# Nanobody variants against a Parabacteroides RelE/StbE toxin

The target was a RelE/StbE family addiction module toxin from Parabacteroides.

Target sequence: MQVVWLDEAKVLFKEAISFGFLAFGEKAVIRFVDEVQRTNERLSVFPRLGKIEPALRGLKREYRSLVVHKNYKVIYYIDDDMVFIASFWSTRCNPNSLRSGIKKIR

Starting nanobody, numbered sequentially along the chain: QGQLVESGGGLVQPGGSLRLSCADAGDFFILYTLAWYRQAPGKERELVARITTGSRTTYADFVKGRFTISRDNAKSTLYLQMNSLKPEDTAMYYCARRSLLDTNAAYWGQGTRVTVSA

Predicted complex (target, then binder):
């Protein structure tokens, strides 16, 4: 199953990478990127691996989440036999901000 | 964005070795999955080897331990060490980088020719 990253998820991931370079250095960023690569591979084979995201219940789409790194998770949904990564979310941020950001996705 | 420039191709006898290089002038080399592909005349382009940012590697079945893919992030360079070359390895060899974030957005180099003949 193809994995597609939506624009907001791409922006948030690139921001996380830039922060990782500044705060933790290159070796940490390499491991972080590799974990995301592994997550994409796992979701391509097991798209329902992530749990239904409690913070996003009641929205039009069934959003799932999967922890990628201790401080980050991917937020995604399945449509047309594809996995859509809708957000790359820091687990230290307020869940209400996640819900508000997701509601802006068509 | 940026240029991928392959080098190291040439004419070699069966059983010989070549080392291909691919210099990446683009930004954030470390963020990409990198690959070598090849295309023989009249055939479709096929994957030879792939390497992730974490240096996890995947090889096509026809490689059978003869080739080694590696990357040097400090030099922004991808390598393919090819040993025990066979006539069937004759092809144009391309390096590629692929965004983690868009599986349809691959960037290709111009290629380097490898010819294996007596």
């Amino acid at each position: 199953m193809q994995v597609v990253w939506l624009d907001e998820a791409k922006v948030l991931f690139k921001e996380a990478i830039s922060f990782g370079f500044l705060a933790f250095g290159e070796k940490a960023v390499i491991r972080f990127v590799d974990e995301v690569q592994r997550t994409n591979e796992r979701l391509s084979v097991f798209p329902r691996l992530g749990k239904i995201e409690p913070a996003l219940r009641g929205l039009k789409r069934e959003y799932r989440s999967l922890v990628v790194h201790k401080n980050y998770k991917v937020i995604y949904y399945i449509d047309d036999d594809m996995v859509f990564i809708a957000s790359f979310w820091s687990t230290r941020c307020n869940p209400n901000s996640l819900r508000s950001g997701i509601k802006k996705i068509r | 964005q940026g240029q991928l420039v392959e080098s190291g191709g040439g004419l070699v006898q069966p059983g010989g070795s070549l080392r291909l290089s691919c210099a990446d002038a683009g930004d954030f080399f470390i963020l990409y999955t990198l690959a070598w592909y090849r295309q023989a005349p009249g055939k479709e382009r096929e994957l030879v080897a792939r390497i992730t940012t974490g240096s996890r590697t995947t090889y096509a079945d026809f490689v059978k331990g003869r080739f080694t893919i590696s990357r040097d992030n400090a030099k922004s360079t991808l390598y393919l060490q090819m040993n025990s070359l066979k006539p069937e390895d004759t092809a144009m060899y391309y390096c590629a980088r692929r965004s983690l974030l868009d599986t349809n957005a691959a960037y290709w180099g111009q290629g380097t020719r490898v010819t294996v003949s007596a």

All structures and binding effects were predicted by computation rather than measured.

Trial 1. The binder's edits were Ile30 to Thr and Thr33 to Gln in CDR1, and Leu101 to Ile in CDR3. Binder Ile30 had rested against target Phe21, Glu26 and Ile30, Thr33 had hydrogen-bonded to target Gln37, and Leu101 had touched target Trp5, Lys10 and Phe13. The edits seemed to diminish predicted affinity relative to the start. The variant could not be placed reliably, so no single edit could be blamed.

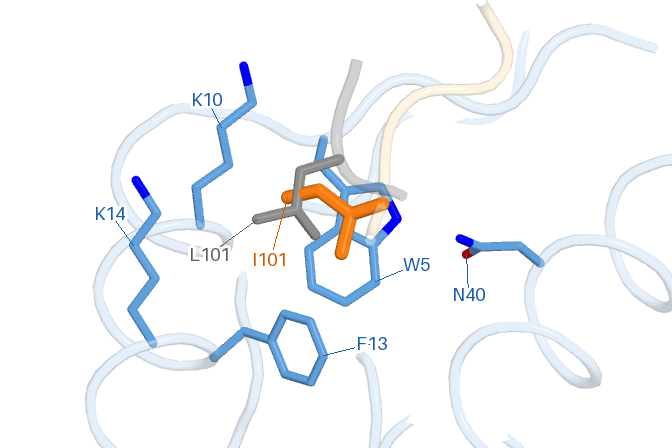
Binder Leu101 to Ile, with the old side chain gray, the new one orange, and target Trp5, Lys10, Phe13, Lys14 and Asn40 blue. Throughout, dashed lines are the polar contacts of just the one model drawn; the text goes by what most predictions agree on, which may be fewer bonds.

Trial 2. The binder took Leu31 to Phe in CDR1, Arg56 to Leu in CDR2 and Leu100 to Arg in CDR3. Leu31 had touched target Ile17 and Val33, and Arg56 had formed salt bridges with target Asp34 and Glu41. Leu100 had met target Phe13, its backbone hydrogen-bonded to target Asn40. The variant's predicted binding underperformed the start. Its position was uncertain, but losing salt bridges and putting charge on a nonpolar patch were both plausible costs.

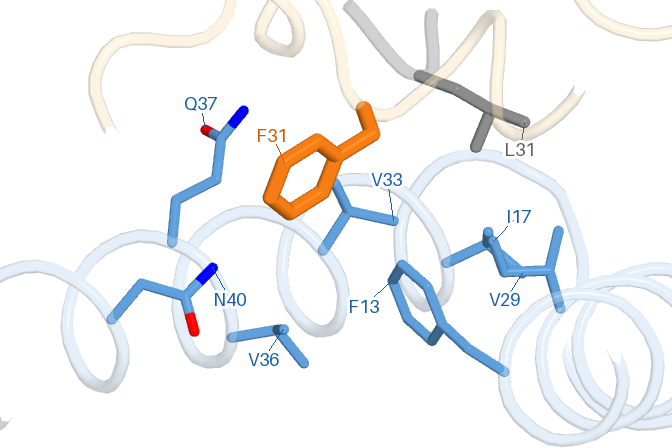
Binder Leu31 to Phe, with target residues including Phe13, Ile17 and Val33.

Trial 3. The single edit Thr33 to Glu replaced a binder residue that had hydrogen-bonded to target Gln37. The modeled complex suggested no change in binding, and the edit was not kept. Glu33 found no stable partner, while binder Arg56 lost both its salt bridge to target Asp34 and its proximity to the like-charged target Arg38. Those changes may have offset each other.

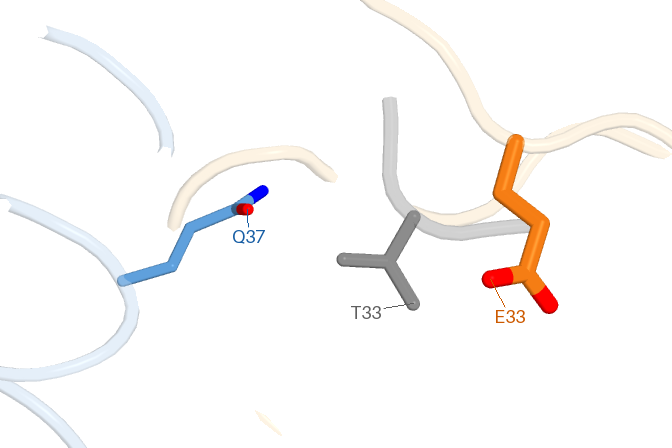
Binder Thr33 to Glu, with target Gln37.

Trial 4. The binder's edits were Arg56 to Ile, Leu101 to Asp and Asp102 to Glu. Arg56 had paired with target Asp34 and Glu41, Leu101 had lain against target Trp5, Lys10 and Phe13, and its CDR3 neighbor Asp102 had grazed that lysine. Per the model, the edits probably lowered affinity, and they were dropped. No dependable arrangement emerged to explain why, although isoleucine could not have maintained the salt bridges.

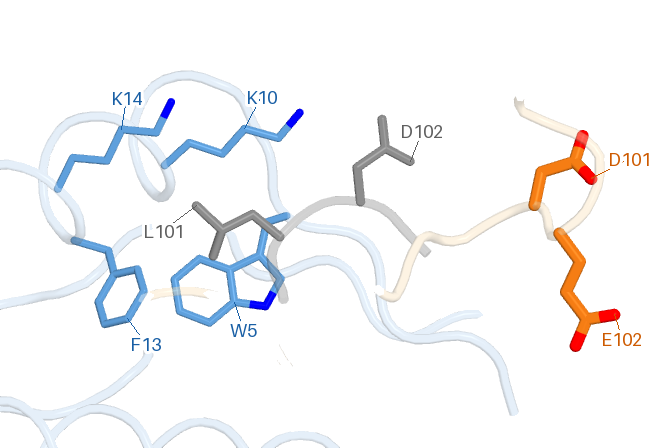
Binder Leu101 to Asp and Asp102 to Glu, laid onto the earlier design's pose, with target Trp5, Lys10, Phe13 and Lys14.

Trial 5. The binder received Leu31 to Phe, Thr53 to Lys and Leu100 to Lys, one edit per CDR. Leu31 had contacted target Ile17 and Val33, Thr53 the same valine, and Leu100 target Phe13 and Asn40. The combination seemed to diminish predicted affinity and was set aside. The contacts could not be resolved, though long, charged lysines may have suited this largely nonpolar surface poorly.

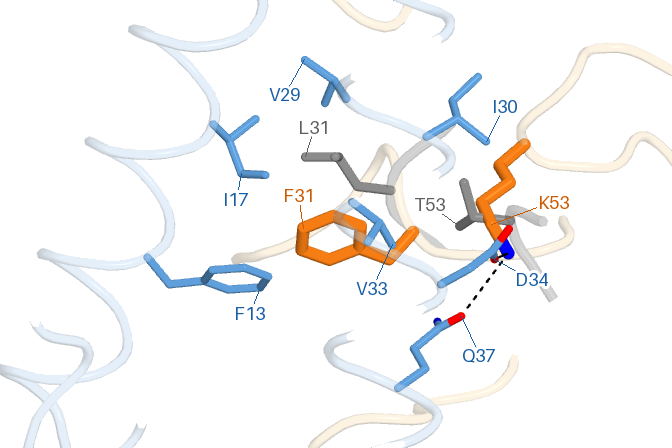
Binder Leu31 to Phe and Thr53 to Lys, with target residues including Ile17, Val33 and Asp34.

Trial 6. The edits were Ile30 to Tyr, Arg56 to Gln and Leu100 to Gln. Binder Ile30 had touched the patch around target Phe21, Arg56 had paired with target Asp34 and Glu41, and Leu100 had leaned on target Phe13. The variant's computed binding fell below that of the start, which remained the best design so far. Without a trustworthy complex, the effects of added bulk, lost charge and added polarity could not be separated.

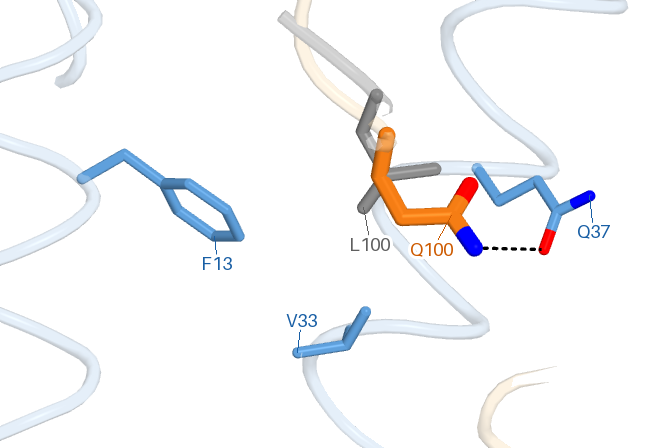
Binder Leu100 to Gln, with target Phe13, Val33 and Gln37.

Trial 7. Binder Phe28 to Ser in CDR1 accompanied Leu101 to Asp. Phe28 had packed against target Phe21, and Leu101 against target Trp5, Lys10 and Phe13. The modeled complex suggested unchanged binding, so neither edit was kept. Ser28 made no lasting contact, but Asp101 formed a salt bridge with target Lys10. Binder Thr53 gained a hydrogen bond to target Gln37, and binder Asp102 a backbone bond to target Val3. These polar contacts may have compensated for lost packing.

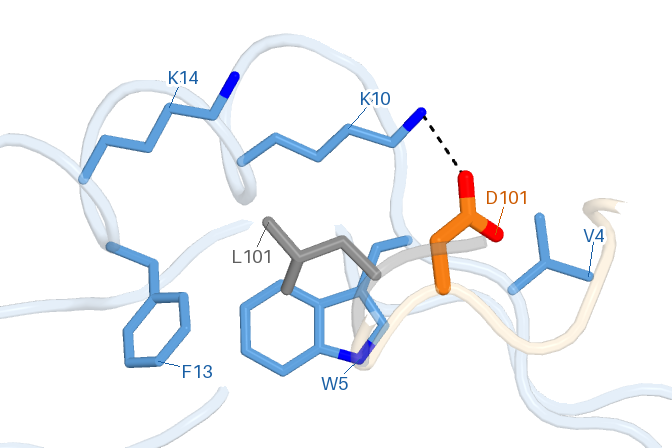
Binder Leu101 to Asp, with target Val4, Trp5, Lys10, Phe13 and Lys14.

Trial 8. The binder's edits were Thr52 to Asn in CDR2, with Leu100 to Ser and Thr103 to Leu in CDR3. Thr52 had touched target Gln37, Leu100 had met target Phe13 and Asn40, and Thr103 had brushed target Gln2 and Val3. Per the model, the set probably lowered affinity, and it was discarded. The binder's placement was unclear. Every polar replacement of Leu100 had accompanied a predicted loss, though always alongside other edits.

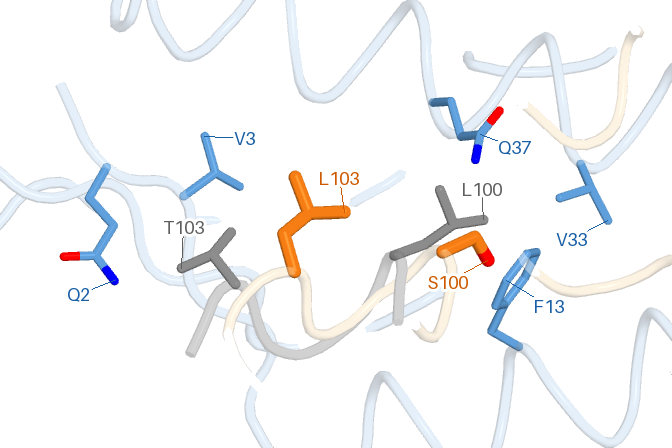
Binder Leu100 to Ser and Thr103 to Leu, with target Gln2, Val3, Phe13, Val33 and Gln37.

Trial 9. The binder took Thr33 to Val, Arg56 to Gly and Leu101 to Ile. Thr33 had bonded to target Gln37, Arg56 had paired with target Asp34 and Glu41, and Leu101 had touched target Trp5, Lys10 and Phe13. The edits seemed to leave predicted affinity intact and were not adopted. Ile101 kept the leucine's partners, Val33 only skimmed target Gln37, and Gly56 made no consistent contact. The salt bridges appeared dispensable here, perhaps because removing Arg56 also relieved repulsion from target Arg38.

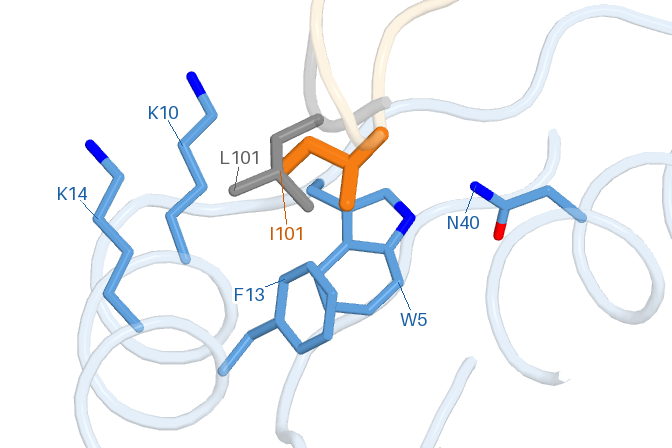
Binder Leu101 to Ile, with target Trp5, Lys10, Phe13, Lys14 and Asn40.

Trial 10. The lone edit Leu101 to Phe changed the binder residue lying against target Trp5, Lys10 and Phe13. The variant's predicted binding outperformed the start, making it the best design so far. Phe101 kept those partners, reached target Lys14 and formed a backbone-to-backbone hydrogen bond with target Trp5. Binder Leu100 gained packing against target Trp5 and Val36, and binder Thr53 bonded to target Gln37. The broad ring probably fitted better between the target's strand and helix, where aromatic rings and the carbon chains of lysines offered nonpolar surface.

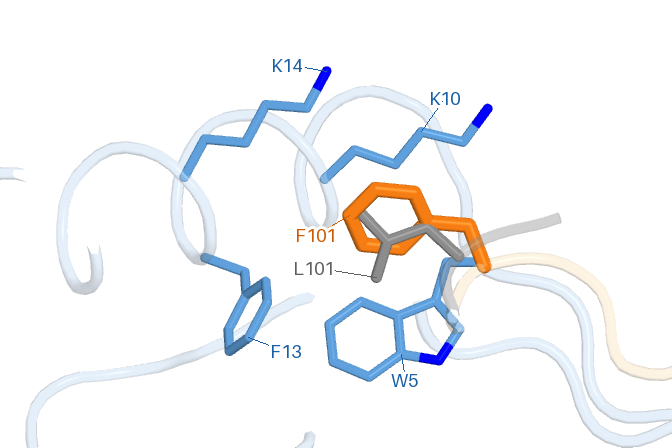
Binder Leu101 to Phe, with target Trp5, Lys10, Phe13 and Lys14.

Trial 11. Binder Tyr32 to Trp altered a CDR1 residue that had only grazed target Gln37. The modeled complex suggested no change in binding against the best design so far, and tyrosine stayed. Tryptophan made the same marginal contact, so the larger ring apparently found no additional surface to use.

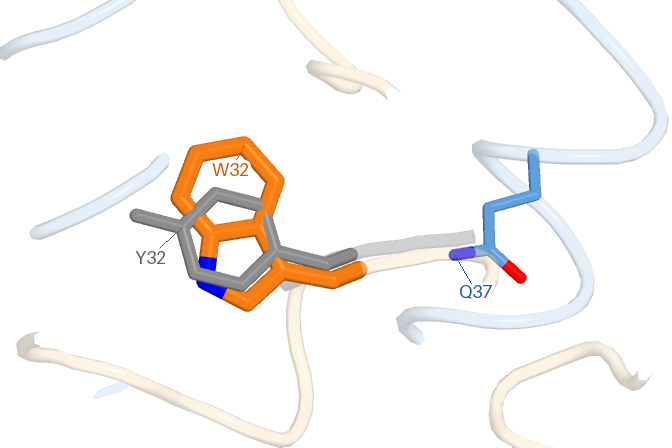
Binder Tyr32 to Trp, with target Gln37.

Trial 12. The binder's edits were Thr52 to Tyr and, in CDR3, Asn104 to Met. In the best design so far, Thr52 hydrogen-bonded to target Asp34 and Asn104 to target Gln2. Per the model, the pair probably did not alter affinity, and it was not kept. Both bonds disappeared, but Tyr52 and binder Leu100 packed against target Gln37, while Met104 stayed against target Gln2. Added packing may have balanced the lost bonds.

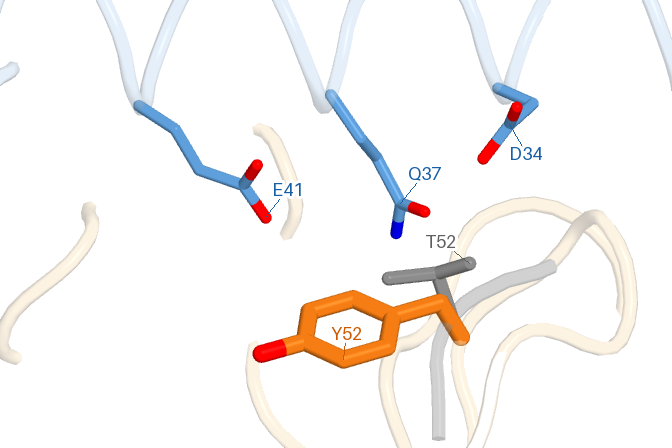
Binder Thr52 to Tyr, with target Asp34, Gln37 and Glu41.

Trial 13. Binder Phe101 to Ile replaced the ring that had touched target Trp5, Lys10, Phe13 and Lys14. The edit seemed to diminish predicted affinity sharply and was rejected. No reliable complex was obtained. Isoleucine, smaller and branched close to the backbone, probably could not reproduce the ring's fit, even though it had stood in for leucine among the edits of trial 9.

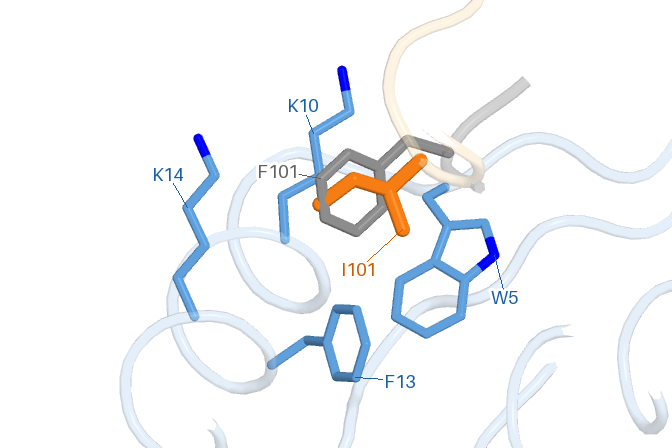
Binder Phe101 to Ile, with target Trp5, Lys10, Phe13 and Lys14.

Trial 14. The binder received Thr52 to Pro, Thr53 to Asn and Phe101 to Leu. Thr52 had bonded to target Asp34, Thr53 had contacted target Ile30, Val33 and Gln37, and Phe101 had occupied the site beside target Trp5. The variant's predicted binding paralleled the best design so far, which was retained. The binder shifted, leaving Pro52 and Asn53 with little or no contact, while Leu101 met target Trp5, Phe13 and Asn40. Binder Phe28 gained target Lys14 and Phe21, and binder Ile30 gained target Glu26, so CDR1 may have compensated for losses elsewhere.

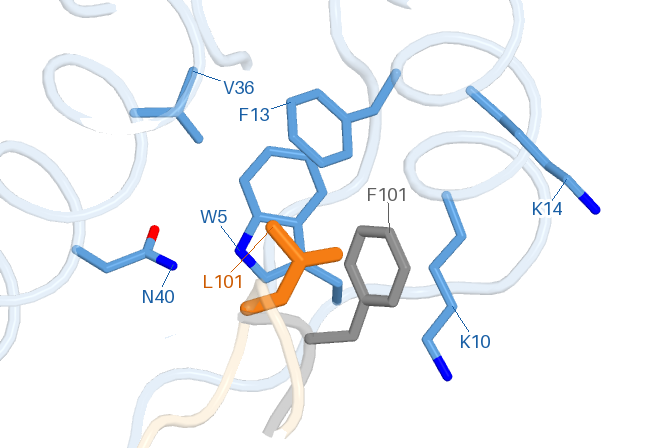
Binder Phe101 to Leu, with target residues including Trp5, Phe13 and Asn40.

Trial 15. Binder Thr52 to Ser came with Asn104 to Arg. The old residues had hydrogen-bonded to target Asp34 and Gln2, respectively. The modeled complex suggested tighter binding than in the best design so far, and both edits were carried forward alongside Phe101. Ser52 preserved its bond, while Arg104 touched target Gln2 without one. These contacts did not explain the gain, and neither edit was tried alone.

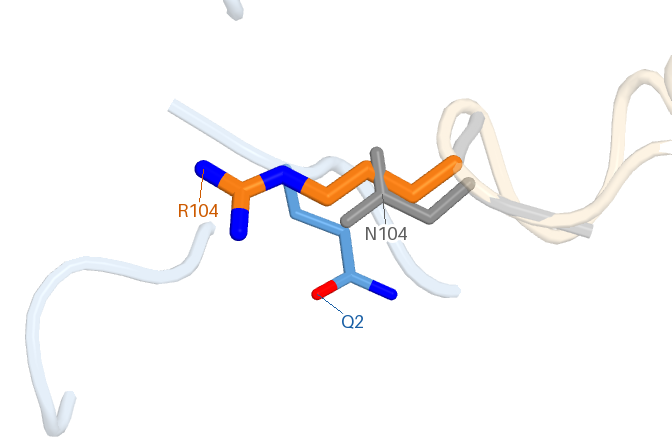
Binder Asn104 to Arg, with target Gln2.

Trial 16. Binder Gly54 to Thr added a side chain in CDR2, where the glycine's backbone had bonded to target Asp34. Per the model, this probably did not alter affinity, and glycine stayed. Thr54 touched target Ile30, Arg31 and Asp34, hydrogen-bonding to the last. However, binder Thr53 traded its bonds to target Gln37 for one to the backbone of target Ile30, and binder Leu31 lost target Val33. The new contacts apparently came at the expense of existing ones.

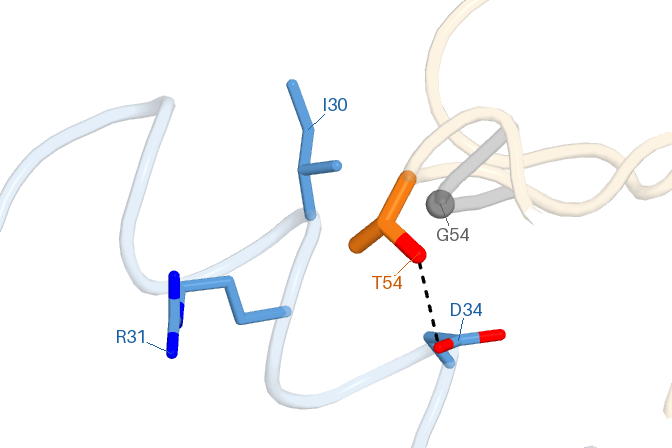
Binder Gly54 to Thr, with target Ile30, Arg31 and Asp34.

Trial 17. Binder Phe101 to Glu put an acid where the ring had met target Trp5, Lys10, Phe13 and Lys14. The edit seemed to diminish predicted affinity greatly and was dropped. The model settled on no clear binding position. Any attraction to the lysines probably failed to repay the lost aromatic packing. Aspartate had been tolerated in trial 7, but in place of leucine and with another edit.

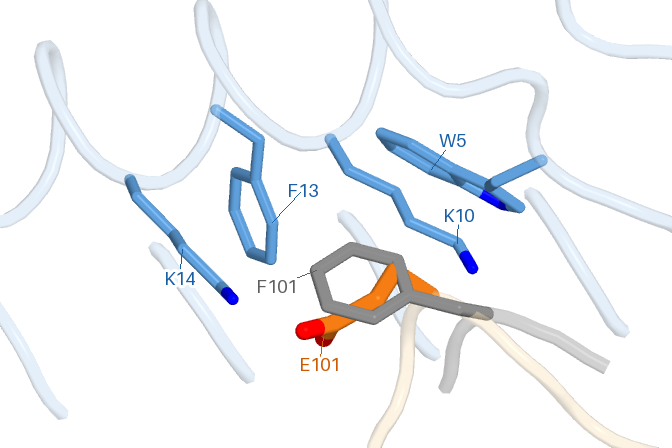
Binder Phe101 to Glu, with target Trp5, Lys10, Phe13 and Lys14.

Trial 18. The binder's edits were Phe28 to Asp, Leu100 to Ile and Arg104 back to Asn. Phe28 by then had no stable contact, Leu100 packed against target Trp5, Phe13, Val36 and Gln37, and Arg104 touched target Gln2. The variant's predicted binding outperformed the best design so far, and all three edits were kept. Asp28 lightly touched target Lys14, and Asn104 regained its hydrogen bond. Ile100 packed against target Phe13, Val36 and Gln37, its backbone bonding to target Trp5 as well as Asn40. The added bonds or charge attraction may have helped, but their effects were not separated.

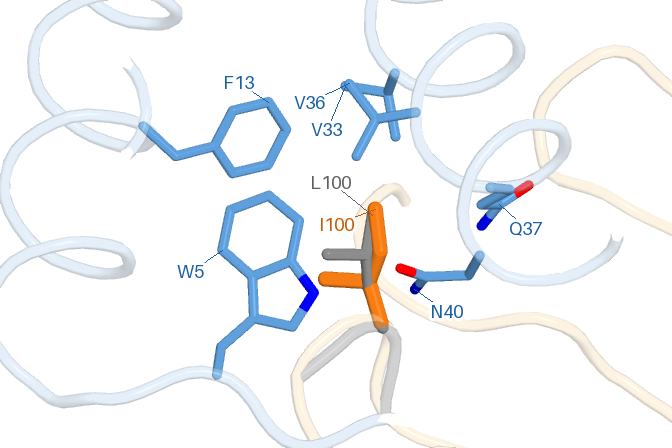
Binder Leu100 to Ile, with target Trp5, Phe13, Val33, Val36, Gln37 and Asn40.

Trial 19. Binder Ile30 to Ala shortened a side chain that had rested on target Phe21. The modeled complex suggested much looser binding, so isoleucine was retained. Ala30 touched target Ile30 instead. Despite new hydrogen bonds from binder Thr33 and Thr53, packing was lost at binder Leu31, Thr53 and Arg56. Isoleucine's reach to target Phe21 probably helped seat both CDR1 and CDR2.

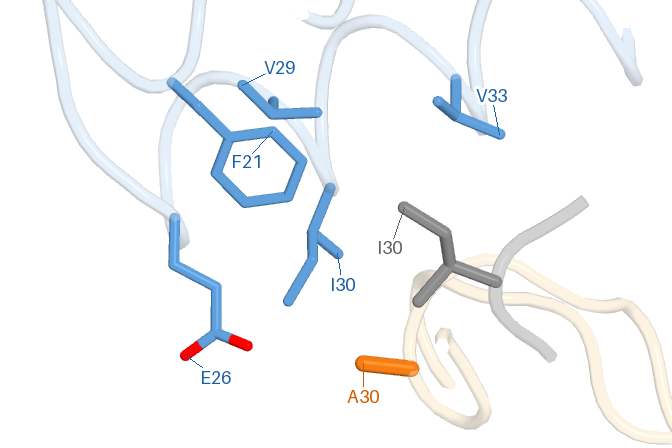
Binder Ile30 to Ala, with target Phe21, Glu26, Val29, Ile30 and Val33.

The best design overall came from trial 18 and was predicted to bind far better than the start, with a confidently modeled interface. It carried Phe28 to Asp, Thr52 to Ser, Leu100 to Ile and Leu101 to Phe.

Final sequence: QGQLVESGGGLVQPGGSLRLSCADAGDDFILYTLAWYRQAPGKERELVARISTGSRTTYADFVKGRFTISRDNAKSTLYLQMNSLKPEDTAMYYCARRSIFDTNAAYWGQGTRVTVSA

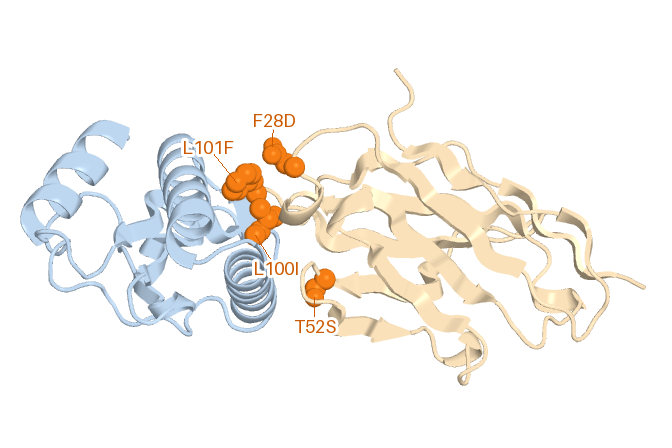
The whole final complex, with the target pale blue, the binder pale orange and side chains that differ from the start as orange spheres.

The predictions most clearly favored two nonpolar anchors on the binder: phenylalanine at 101, against target Trp5, Lys10, Phe13 and Lys14, and isoleucine at 30, reaching target Phe21. Between them, binder Leu31 and Ile100 covered target Phe13, Val33 and Val36. Aliphatic side chains appeared preferable at those two positions, although that evidence came only from combined edits.

Around this core, the favored design used small CDR2 residues, Ser52, Thr53 and Gly54, to hydrogen-bond with target Asp34 and Gln37. Polar CDR3 residues, Asp102, Thr103 and Asn104, engaged target Gln2 and Val3. Binder Arg56 paired with target Asp34 and Glu41, but was dispensable in one combination, and extra bulk at binder positions 32 or 54 brought no predicted gain. The predictions favored keeping the anchors and avoiding alanine at 30, isoleucine or glutamate in place of Phe101 and, less certainly, polar or charged side chains at 100.